Substitutions in a minibinder against reactive intermediate/imine deaminase

The target was reactive intermediate/imine deaminase from Gammaproteobacteria.

Target sequence: MLASFYVNAVQSSEQKVLPVNLGSYTEGEVSFLNTQQGDMTLPFSEGVKVGGTVYLSGQIGFNPETKTLVKGGIVAEAQSTLLGIKGSLGRMGYEMKDVVKCTVMLTDIEDFSAFNQVYKQHFSSPYPARSTMAVKGLALGASIEIECIAAK

Starting binder sequence: VDDEDEIEELAQEVLSLLKNGELEKYLMDKGMSKEAAEAFVQLIKNYKDDEEDLSILIRTIRSLFEDGGGGDFNSDDEDEEARARRR

Here is the predicted structure of the unmutated complex.
Amino acid sequence: MLASFYVNAVQSSEQKVLPVNLGSYTEGEVSFLNTQQGDMTLPFSEGVKVGGTVYLSGQIGFNPETKTLVKGGIVAEAQSTLLGIKGSLGRMGYEMKDVVKCTVMLTDIEDFSAFNQVYKQHFSSPYPARSTMAVKGLALGASIEIECIAAK
Amino acid sequence: VDDEDEIEELAQEVLSLLKNGELEKYLMDKGMSKEAAEAFVQLIKNYKDDEEDLSILIRTIRSLFEDGGGGDFNSDDEDEEARARRR
């Protein structure tokens, strides 16, 4: 049973609750997707699909089981973030090869080279479009946040 | 190819070390900081059930140990390109 961020024990006529993406909502060609949420009260969707394009919220190296940031610095955080993005996309029906754009936010531009080493393990040519920048800070003191868009 | 065989062999070694509680020490013995080693143990635990995810992590581990300062992973050209684009 998928962990549920909002669970009505009797959502279906037969069962108390079913774990199918309870926070997901579709209106016309737009789907607001929440495929694996620990807290459905957050004021943003995991992703929003418009036709064949999905716009993911930015992700950091957050471990949903422990509710903490992955330790170990930029390499570990980047790996966790990109694997999390891959997982979100997979649950939404997309693959990393469908990613067309990523925006990368670092709290220290000196981390760029180490980040790139990790990034190259998750993507291959043709690469997504990309912007990379340093920011003053990120949630939970993260070293990196990555936001990707996928289309097919 | 030989590269895929190398990755599979390392993956089996890493998974064995994880099961017997020795993976953190192994990674530290190879040069990882304690924090990085602990983080990679958690990453392997979280993603080992997906063969593709595990392969990505294993390739990163291999690259870190093989990179004595050479190879594609330490591309100063990419840092220089990023700085140029900001101009």

All structures and binding outcomes described here were predicted by computation, and none was measured.

1. With L43F, the predicted association of the binder with the target deteriorated. In the starting design, which served as the baseline, Leu43 in helix 3 rested against the target's helical residues Ala76 and Ser80. The mutant could not be placed reliably on the target, so the effect of the larger aromatic side chain could not be traced. Leucine was kept.

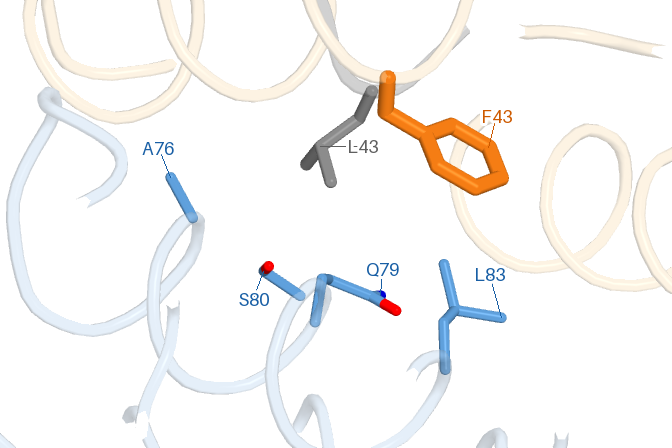
L43F near target Ala76, Gln79, Ser80 and Leu83, with the mutant laid onto the earlier pose, the old side chain gray, the new one orange and target residues blue. Each close-up shows one of several predicted models, with close polar atoms joined by dashes; the text counts only contacts that most of the models share.

2. D50V rendered the binder less potent in the prediction. Asp50, in a binder loop, had only grazed the target's Lys86, and the valine mutant had no dependable pose. Losing a negative charge near that lysine may have mattered, as may placing a branched side chain in a loop. The baseline stood.

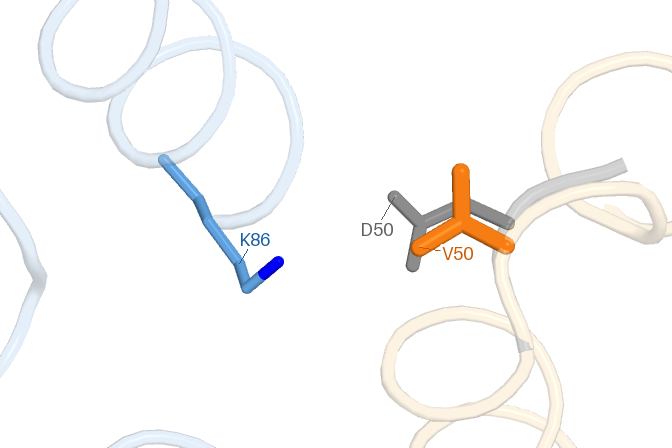
D50V beside target Lys86.

3. Following F40I, the modelled complex was about equally stable. Phe40 in helix 3 had covered the target's Val75 and Ala76. The smaller isoleucine reached only Ala76, while binder Thr60 gained packing against target Val118. Either hydrophobic side chain apparently served here, and phenylalanine stayed.

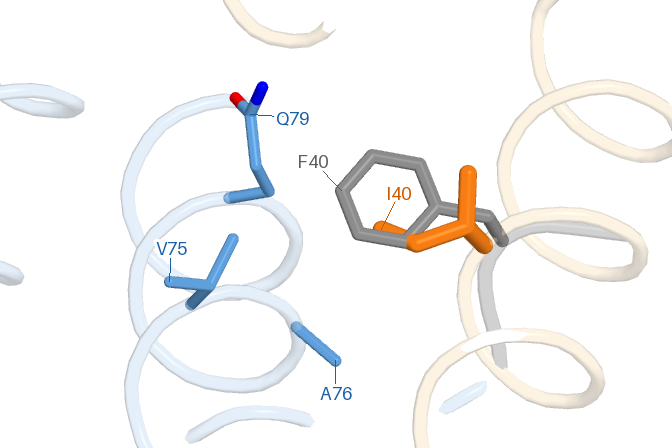
F40I with target Val75, Ala76 and Gln79.

4. The N46R mutant was predicted to be a stronger binder than the baseline. Asn46 in helix 3 had hardly reached Asn63 and Glu65 in a target loop, whereas arginine lay against Pro64 of that loop, probably helped by its length. In binder helix 5, Glu81 replaced Ala82 against target Phe112, and Glu78 lost its salt bridge to target Lys120. This mutant became the baseline.

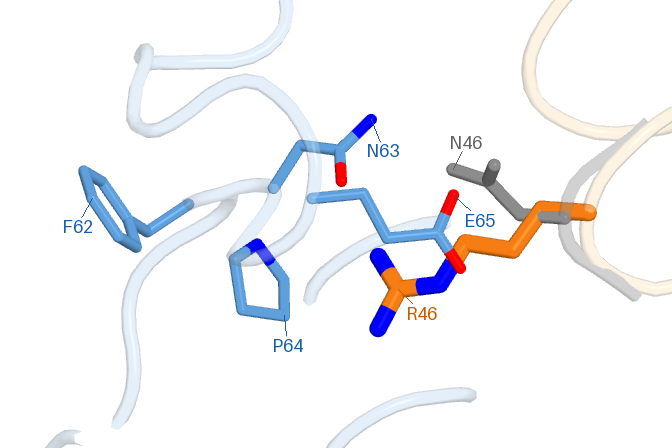
N46R beside target Phe62, Asn63, Pro64 and Glu65.

5. For E35D, predicted binding was about equal to that of the baseline. Both acidic side chains, in helix 3, merely brushed the target's loop residues Lys71 and Gly72. Elsewhere, binder Ala36 met Gly72, Asp50 formed a salt bridge with Lys86, and Thr60 hydrogen-bonded to Gln121. These additions brought no clear benefit, and the substitution was dropped.

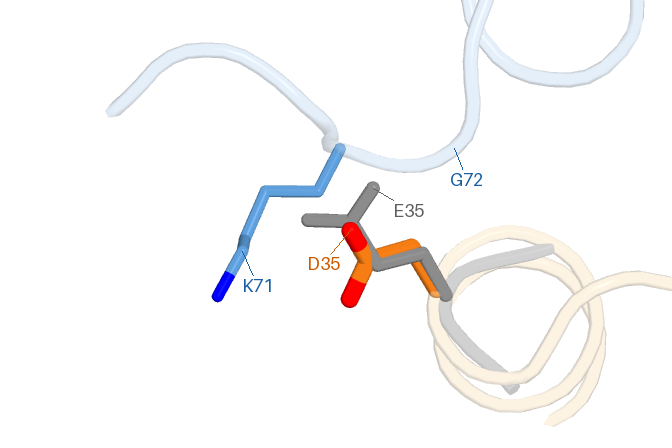
E35D near target Lys71 and Gly72.

6. With Y47M, the modelled association deteriorated sharply. Tyr47 in helix 3 had packed against the target's Leu83, and no trustworthy pose emerged with methionine. A broad, rigid ring plausibly covered that leucine in a way a slender, flexible chain could not. Tyrosine was retained.

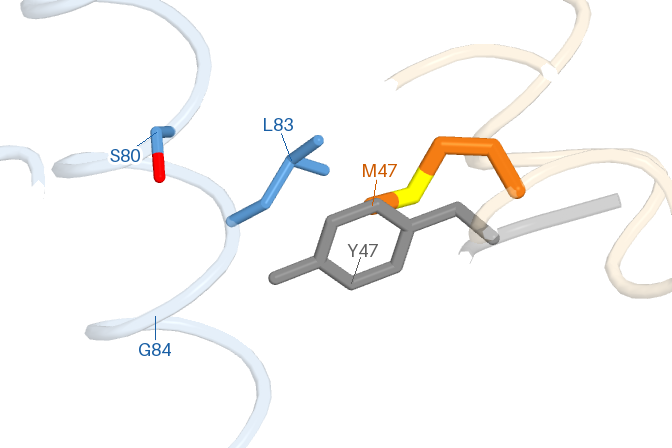
Y47M with target Ser80, Leu83 and Gly84.

7. R87W left the binder's predicted potency about the same. Arg87, at the binder's C terminus, had made no lasting contact, while tryptophan settled against the target's Phe112. However, the pose shifted, and binder Arg59 and Glu81 lost their packing on Gln121 and Phe112, respectively. One contact seemed to have been traded for others, and the baseline was unchanged.

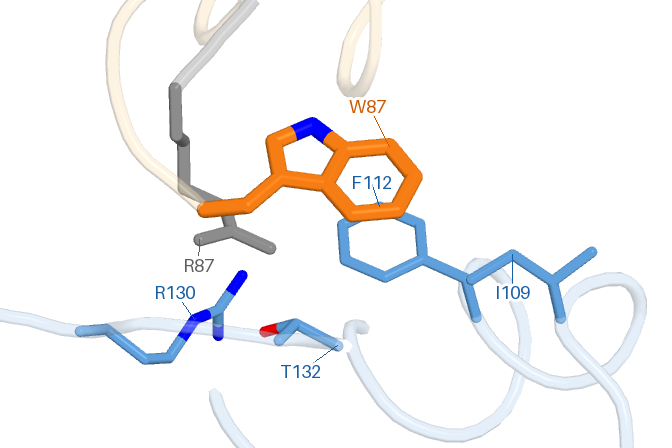
R87W with target Ile109, Phe112, Arg130 and Thr132, the old binder laid onto the new pose.

8. Following T60L and D67Y together, the complex was predicted to be far less stable. Both positions lay in helix 4, where Thr60 had packed against and hydrogen-bonded to the target's Gln79, and Asp67 had just skimmed Gln117. The mutant's placement was uncertain. Leucine lacks threonine's hydroxyl, which offered one explanation, but the bulky tyrosine could also have been responsible. Neither was kept.

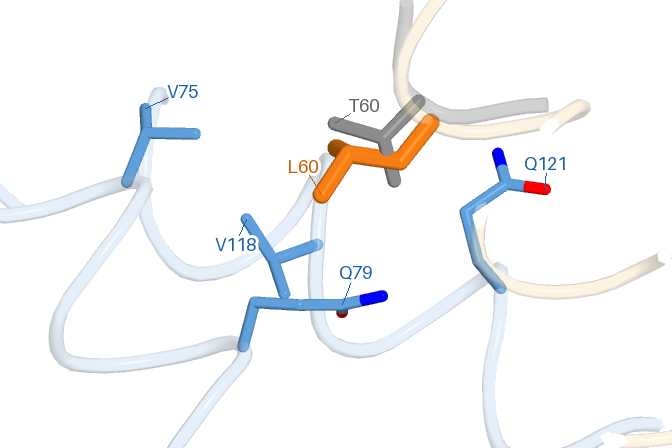
T60L among target Val75, Gln79, Val118 and Gln121.

9. The E52Q mutant was computed to bind about as strongly as the baseline. Glu52 in helix 4 had packed against the target's Lys86 and formed a salt bridge with it, and glutamine offered a hydrogen bond instead. Binder Ala36 gained contact with Gly72, and Thr60 bonded to Gln121 as Arg59 left it. A neutral partner for the lysine seemed sufficient, perhaps because binder Asp53 still supplied a negative charge. Glutamate stayed.

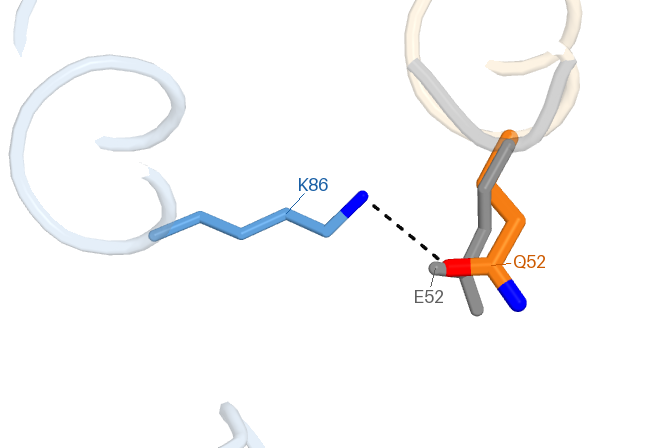
E52Q beside target Lys86.

10. For D67H, expected binding was roughly level with the baseline. Asp67 in helix 4 had been only marginally in touch with the target's Gln117, and histidine found no steady partner. Binder Leu43 also lost contact with target Ala76. Position 67 apparently contributed little in this design, and the substitution was set aside.

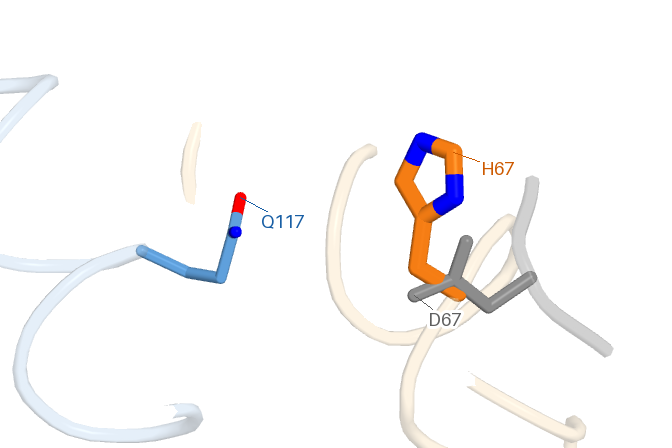
D67H near target Gln117.

11. With E35I and R46Y, both in helix 3, the predicted association weakened. Isoleucine packed against the target's Lys71 and Gly72, which Glu35 had only grazed, and tyrosine added Glu65 to the Pro64 contact made by Arg46. Meanwhile, binder Leu43 lost Ala76 and Arg59 lost Gln121. Those losses, or the removal of a positive charge near Glu65, may have outweighed the new packing. The two substitutions could not be judged separately, and both were discarded.

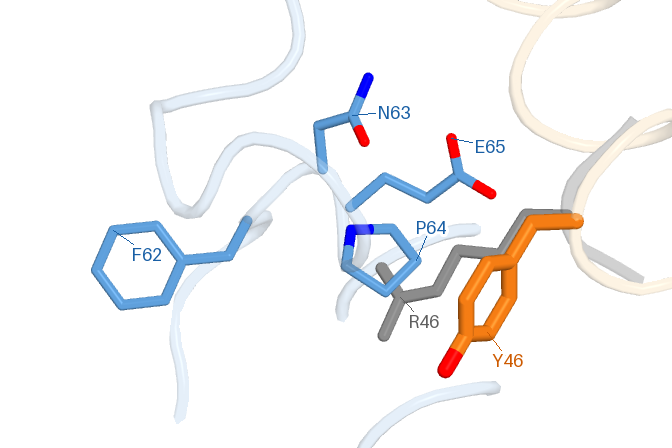
R46Y beside target Phe62, Asn63, Pro64 and Glu65.

12. A36L rendered the binder more potent in the prediction. Ala36 in helix 3 had scarcely reached the target's Gly72, but leucine extended onto Val75 and Ala76, probably burying more of that nonpolar patch. In helix 4, binder Ser63 and Asp67 gained hydrogen bonds to target Gln117, including a backbone bond for Ser63. Binder Phe40 and Leu43 gave up Ala76, and Glu81 left Phe112. The mutant, carrying N46R and A36L, became the baseline.

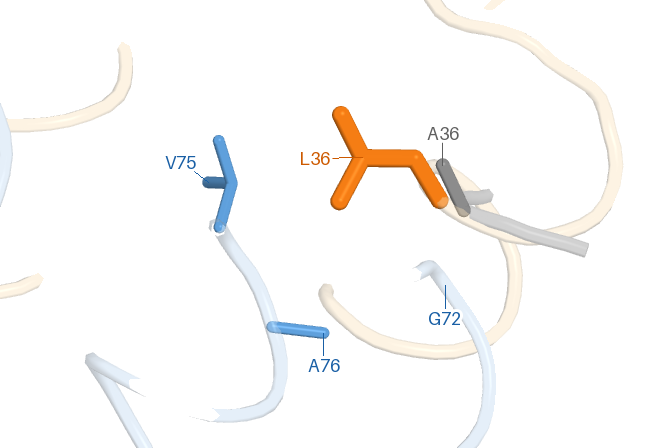
A36L with target Gly72, Val75 and Ala76.

13. Following D67N, the computed stability of the complex was essentially unchanged. Asp67 in helix 4 now hydrogen-bonded to the target's Gln117, whereas asparagine made only glancing contact. The bond thus appeared dispensable, possibly because binder Ser63 engaged the same glutamine. Aspartate remained.

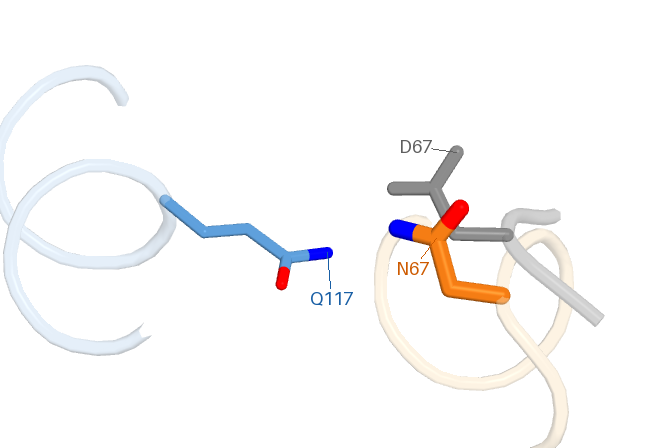
D67N near target Gln117.

14. The mutant combining L43K and R46N in helix 3 was predicted to be a much weaker binder. Lys43 kept leucine's packing on the target's Ser80, added a hydrogen bond to it and reached Leu83. Asn46 made no stable contact, whereas Arg46 had hydrogen-bonded to target Asn63 in this baseline. In helix 4, Ile56 lost Lys86, Leu57 lost Leu83, and Thr60 shifted its packing from Gln79 to Val118. Reversing the earlier gain at position 46 probably hurt, and a partly buried lysine charge may have added to the cost. The baseline was kept.

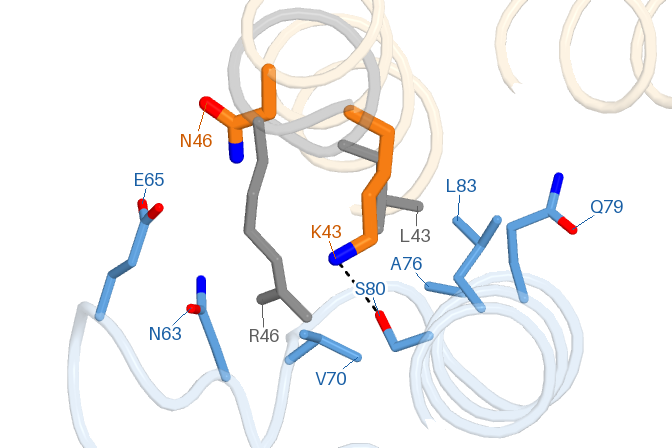
L43K and R46N with target Asn63, Glu65, Ala76, Gln79, Ser80 and Leu83.

15. For L57Y, predicted binding fell far below that of the baseline. Leu57 in helix 4 had nestled against the target's Gln79 and Leu83, and the tyrosine mutant yielded no credible arrangement of the complex. The site may have had too little room for a long ring with a polar tip. Leucine was retained.

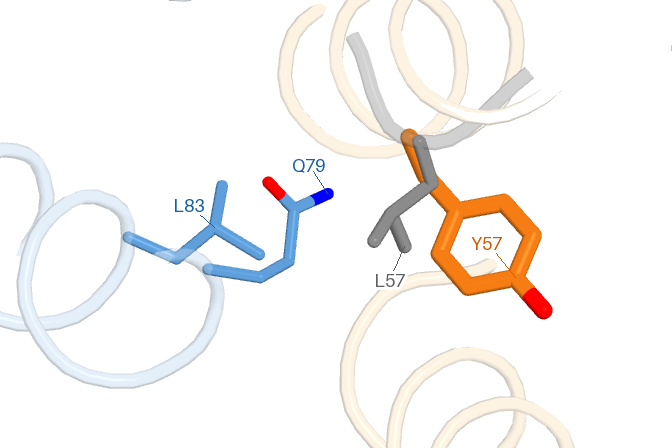
L57Y with target Gln79 and Leu83.

16. With R46G and D79E, the modelled association worsened. Arg46 in helix 3 had hydrogen-bonded to the target's Asn63, and Asp79 in helix 5 to its Asn116. Neither replacement held a contact. Glycine also tends to destabilize helices, although its share of the decline could not be isolated. The pair was not carried forward.

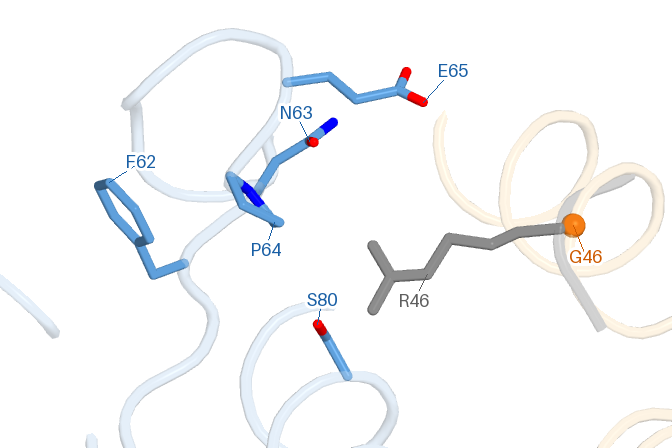
R46G near target Phe62, Asn63, Pro64, Glu65 and Ser80.

17. E35D with R59S rendered the binder neither more nor less potent in the prediction. Asp35 in helix 3 packed against the target's Lys71, and Ser59 in helix 4 hydrogen-bonded to Gln121, where the original side chains had made only faint contact. As in mutant 5, added contacts did not translate into a gain, and the baseline stood.

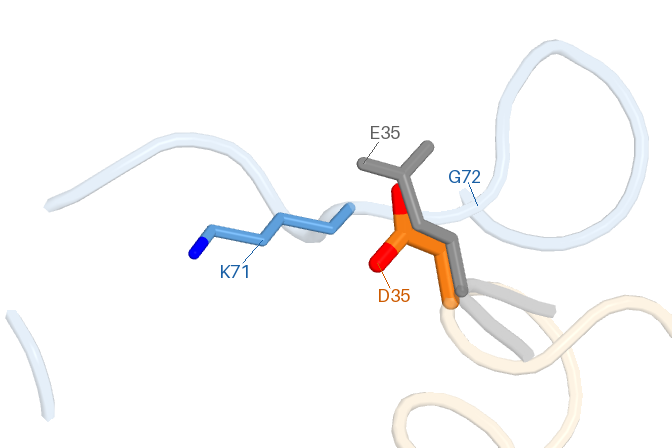
E35D beside target Lys71 and Gly72.

18. Following F73E, the complex was predicted to be about as stable as before. Phe73, in a binder loop, had leaned on the target's Gln117, while glutamate had no persistent contact. Tolerance of so different a side chain suggested that this packing was peripheral. The substitution was not adopted.

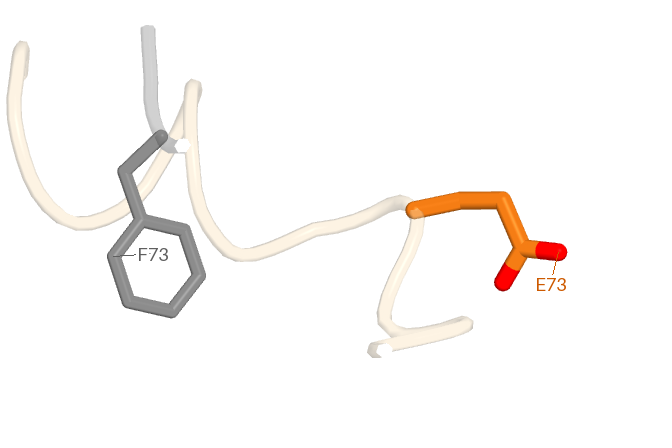
F73E, with the old binder laid onto the new pose and no target residue close enough to be drawn.

19. The mutant combining L43F and R87Q was predicted to be a stronger binder than the baseline. Leu43 in helix 3 had packed only against the target's Ser80, whereas phenylalanine spanned Ala76, Gln79 and Ser80. Neither arginine nor glutamine at the binder's C terminus held a steady contact. Binder Leu64 gained Val75, while Leu57 lost Leu83 and Thr60 lost its packing on Gln79. The ring's wider coverage was a plausible cause, yet L43F alone had fared worse in mutant 1. The intervening N46R and A36L may have changed how it fitted, or R87Q may have contributed indirectly. Both substitutions were kept.

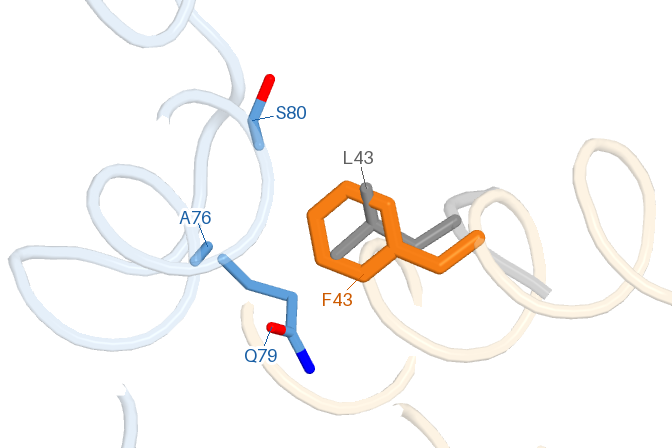
L43F with target Ala76, Gln79 and Ser80.

The best design overall was mutant 19, carrying A36L, L43F, N46R and R87Q. It was predicted to bind far better than the starting design, and its interface was modelled with confidence.

Final binder sequence: VDDEDEIEELAQEVLSLLKNGELEKYLMDKGMSKELAEAFVQFIKRYKDDEEDLSILIRTIRSLFEDGGGGDFNSDDEDEEARARRQ

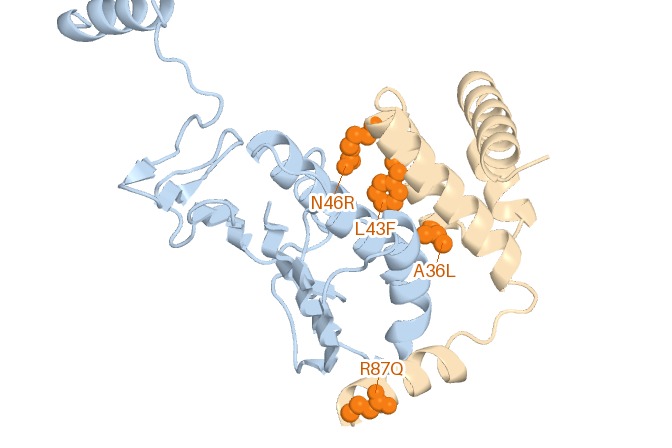
The whole final complex, with the target pale blue, the binder pale orange and the side chains that differ from the start shown as orange spheres.

The predictions favored hydrophobic coverage of the target helix running from Val75 to Leu83, supplied by binder helices 3 and 4. Binder Leu36, Phe40 and Leu64 met Val75, with Leu36 also covering Ala76 and isoleucine tolerated at position 40. Tyr47 lay on Leu83 and Leu57 against Gln79, and these positions appeared to need an aromatic ring and a compact aliphatic side chain, respectively. Phe43 spanned Ala76, Gln79 and Ser80, but was favored only in the company of the other three substitutions.

Around this core, the predictions favored arginine at binder position 46, reaching the target loop at Asn63 and Pro64. Every mutant that replaced it fared worse, although each carried a second substitution. Binder Thr60 hydrogen-bonded to Gln79, Ser63 and Asp67 bonded to Gln117, and Ile56 packed against Lys86, Gln121 and His122. Glu52 and Asp53 paired with the target's Lys86, though glutamine also served at position 52.

The predictions argued against methionine at binder position 47, tyrosine at 57 and valine at 50, and against the pairs T60L with D67Y and L43K with R46N. Extra contacts at peripheral positions 35, 59 and 87 brought no evident gain. What the modelled target favored was well-fitted nonpolar packing on its helix, bordered by polar and charged partners.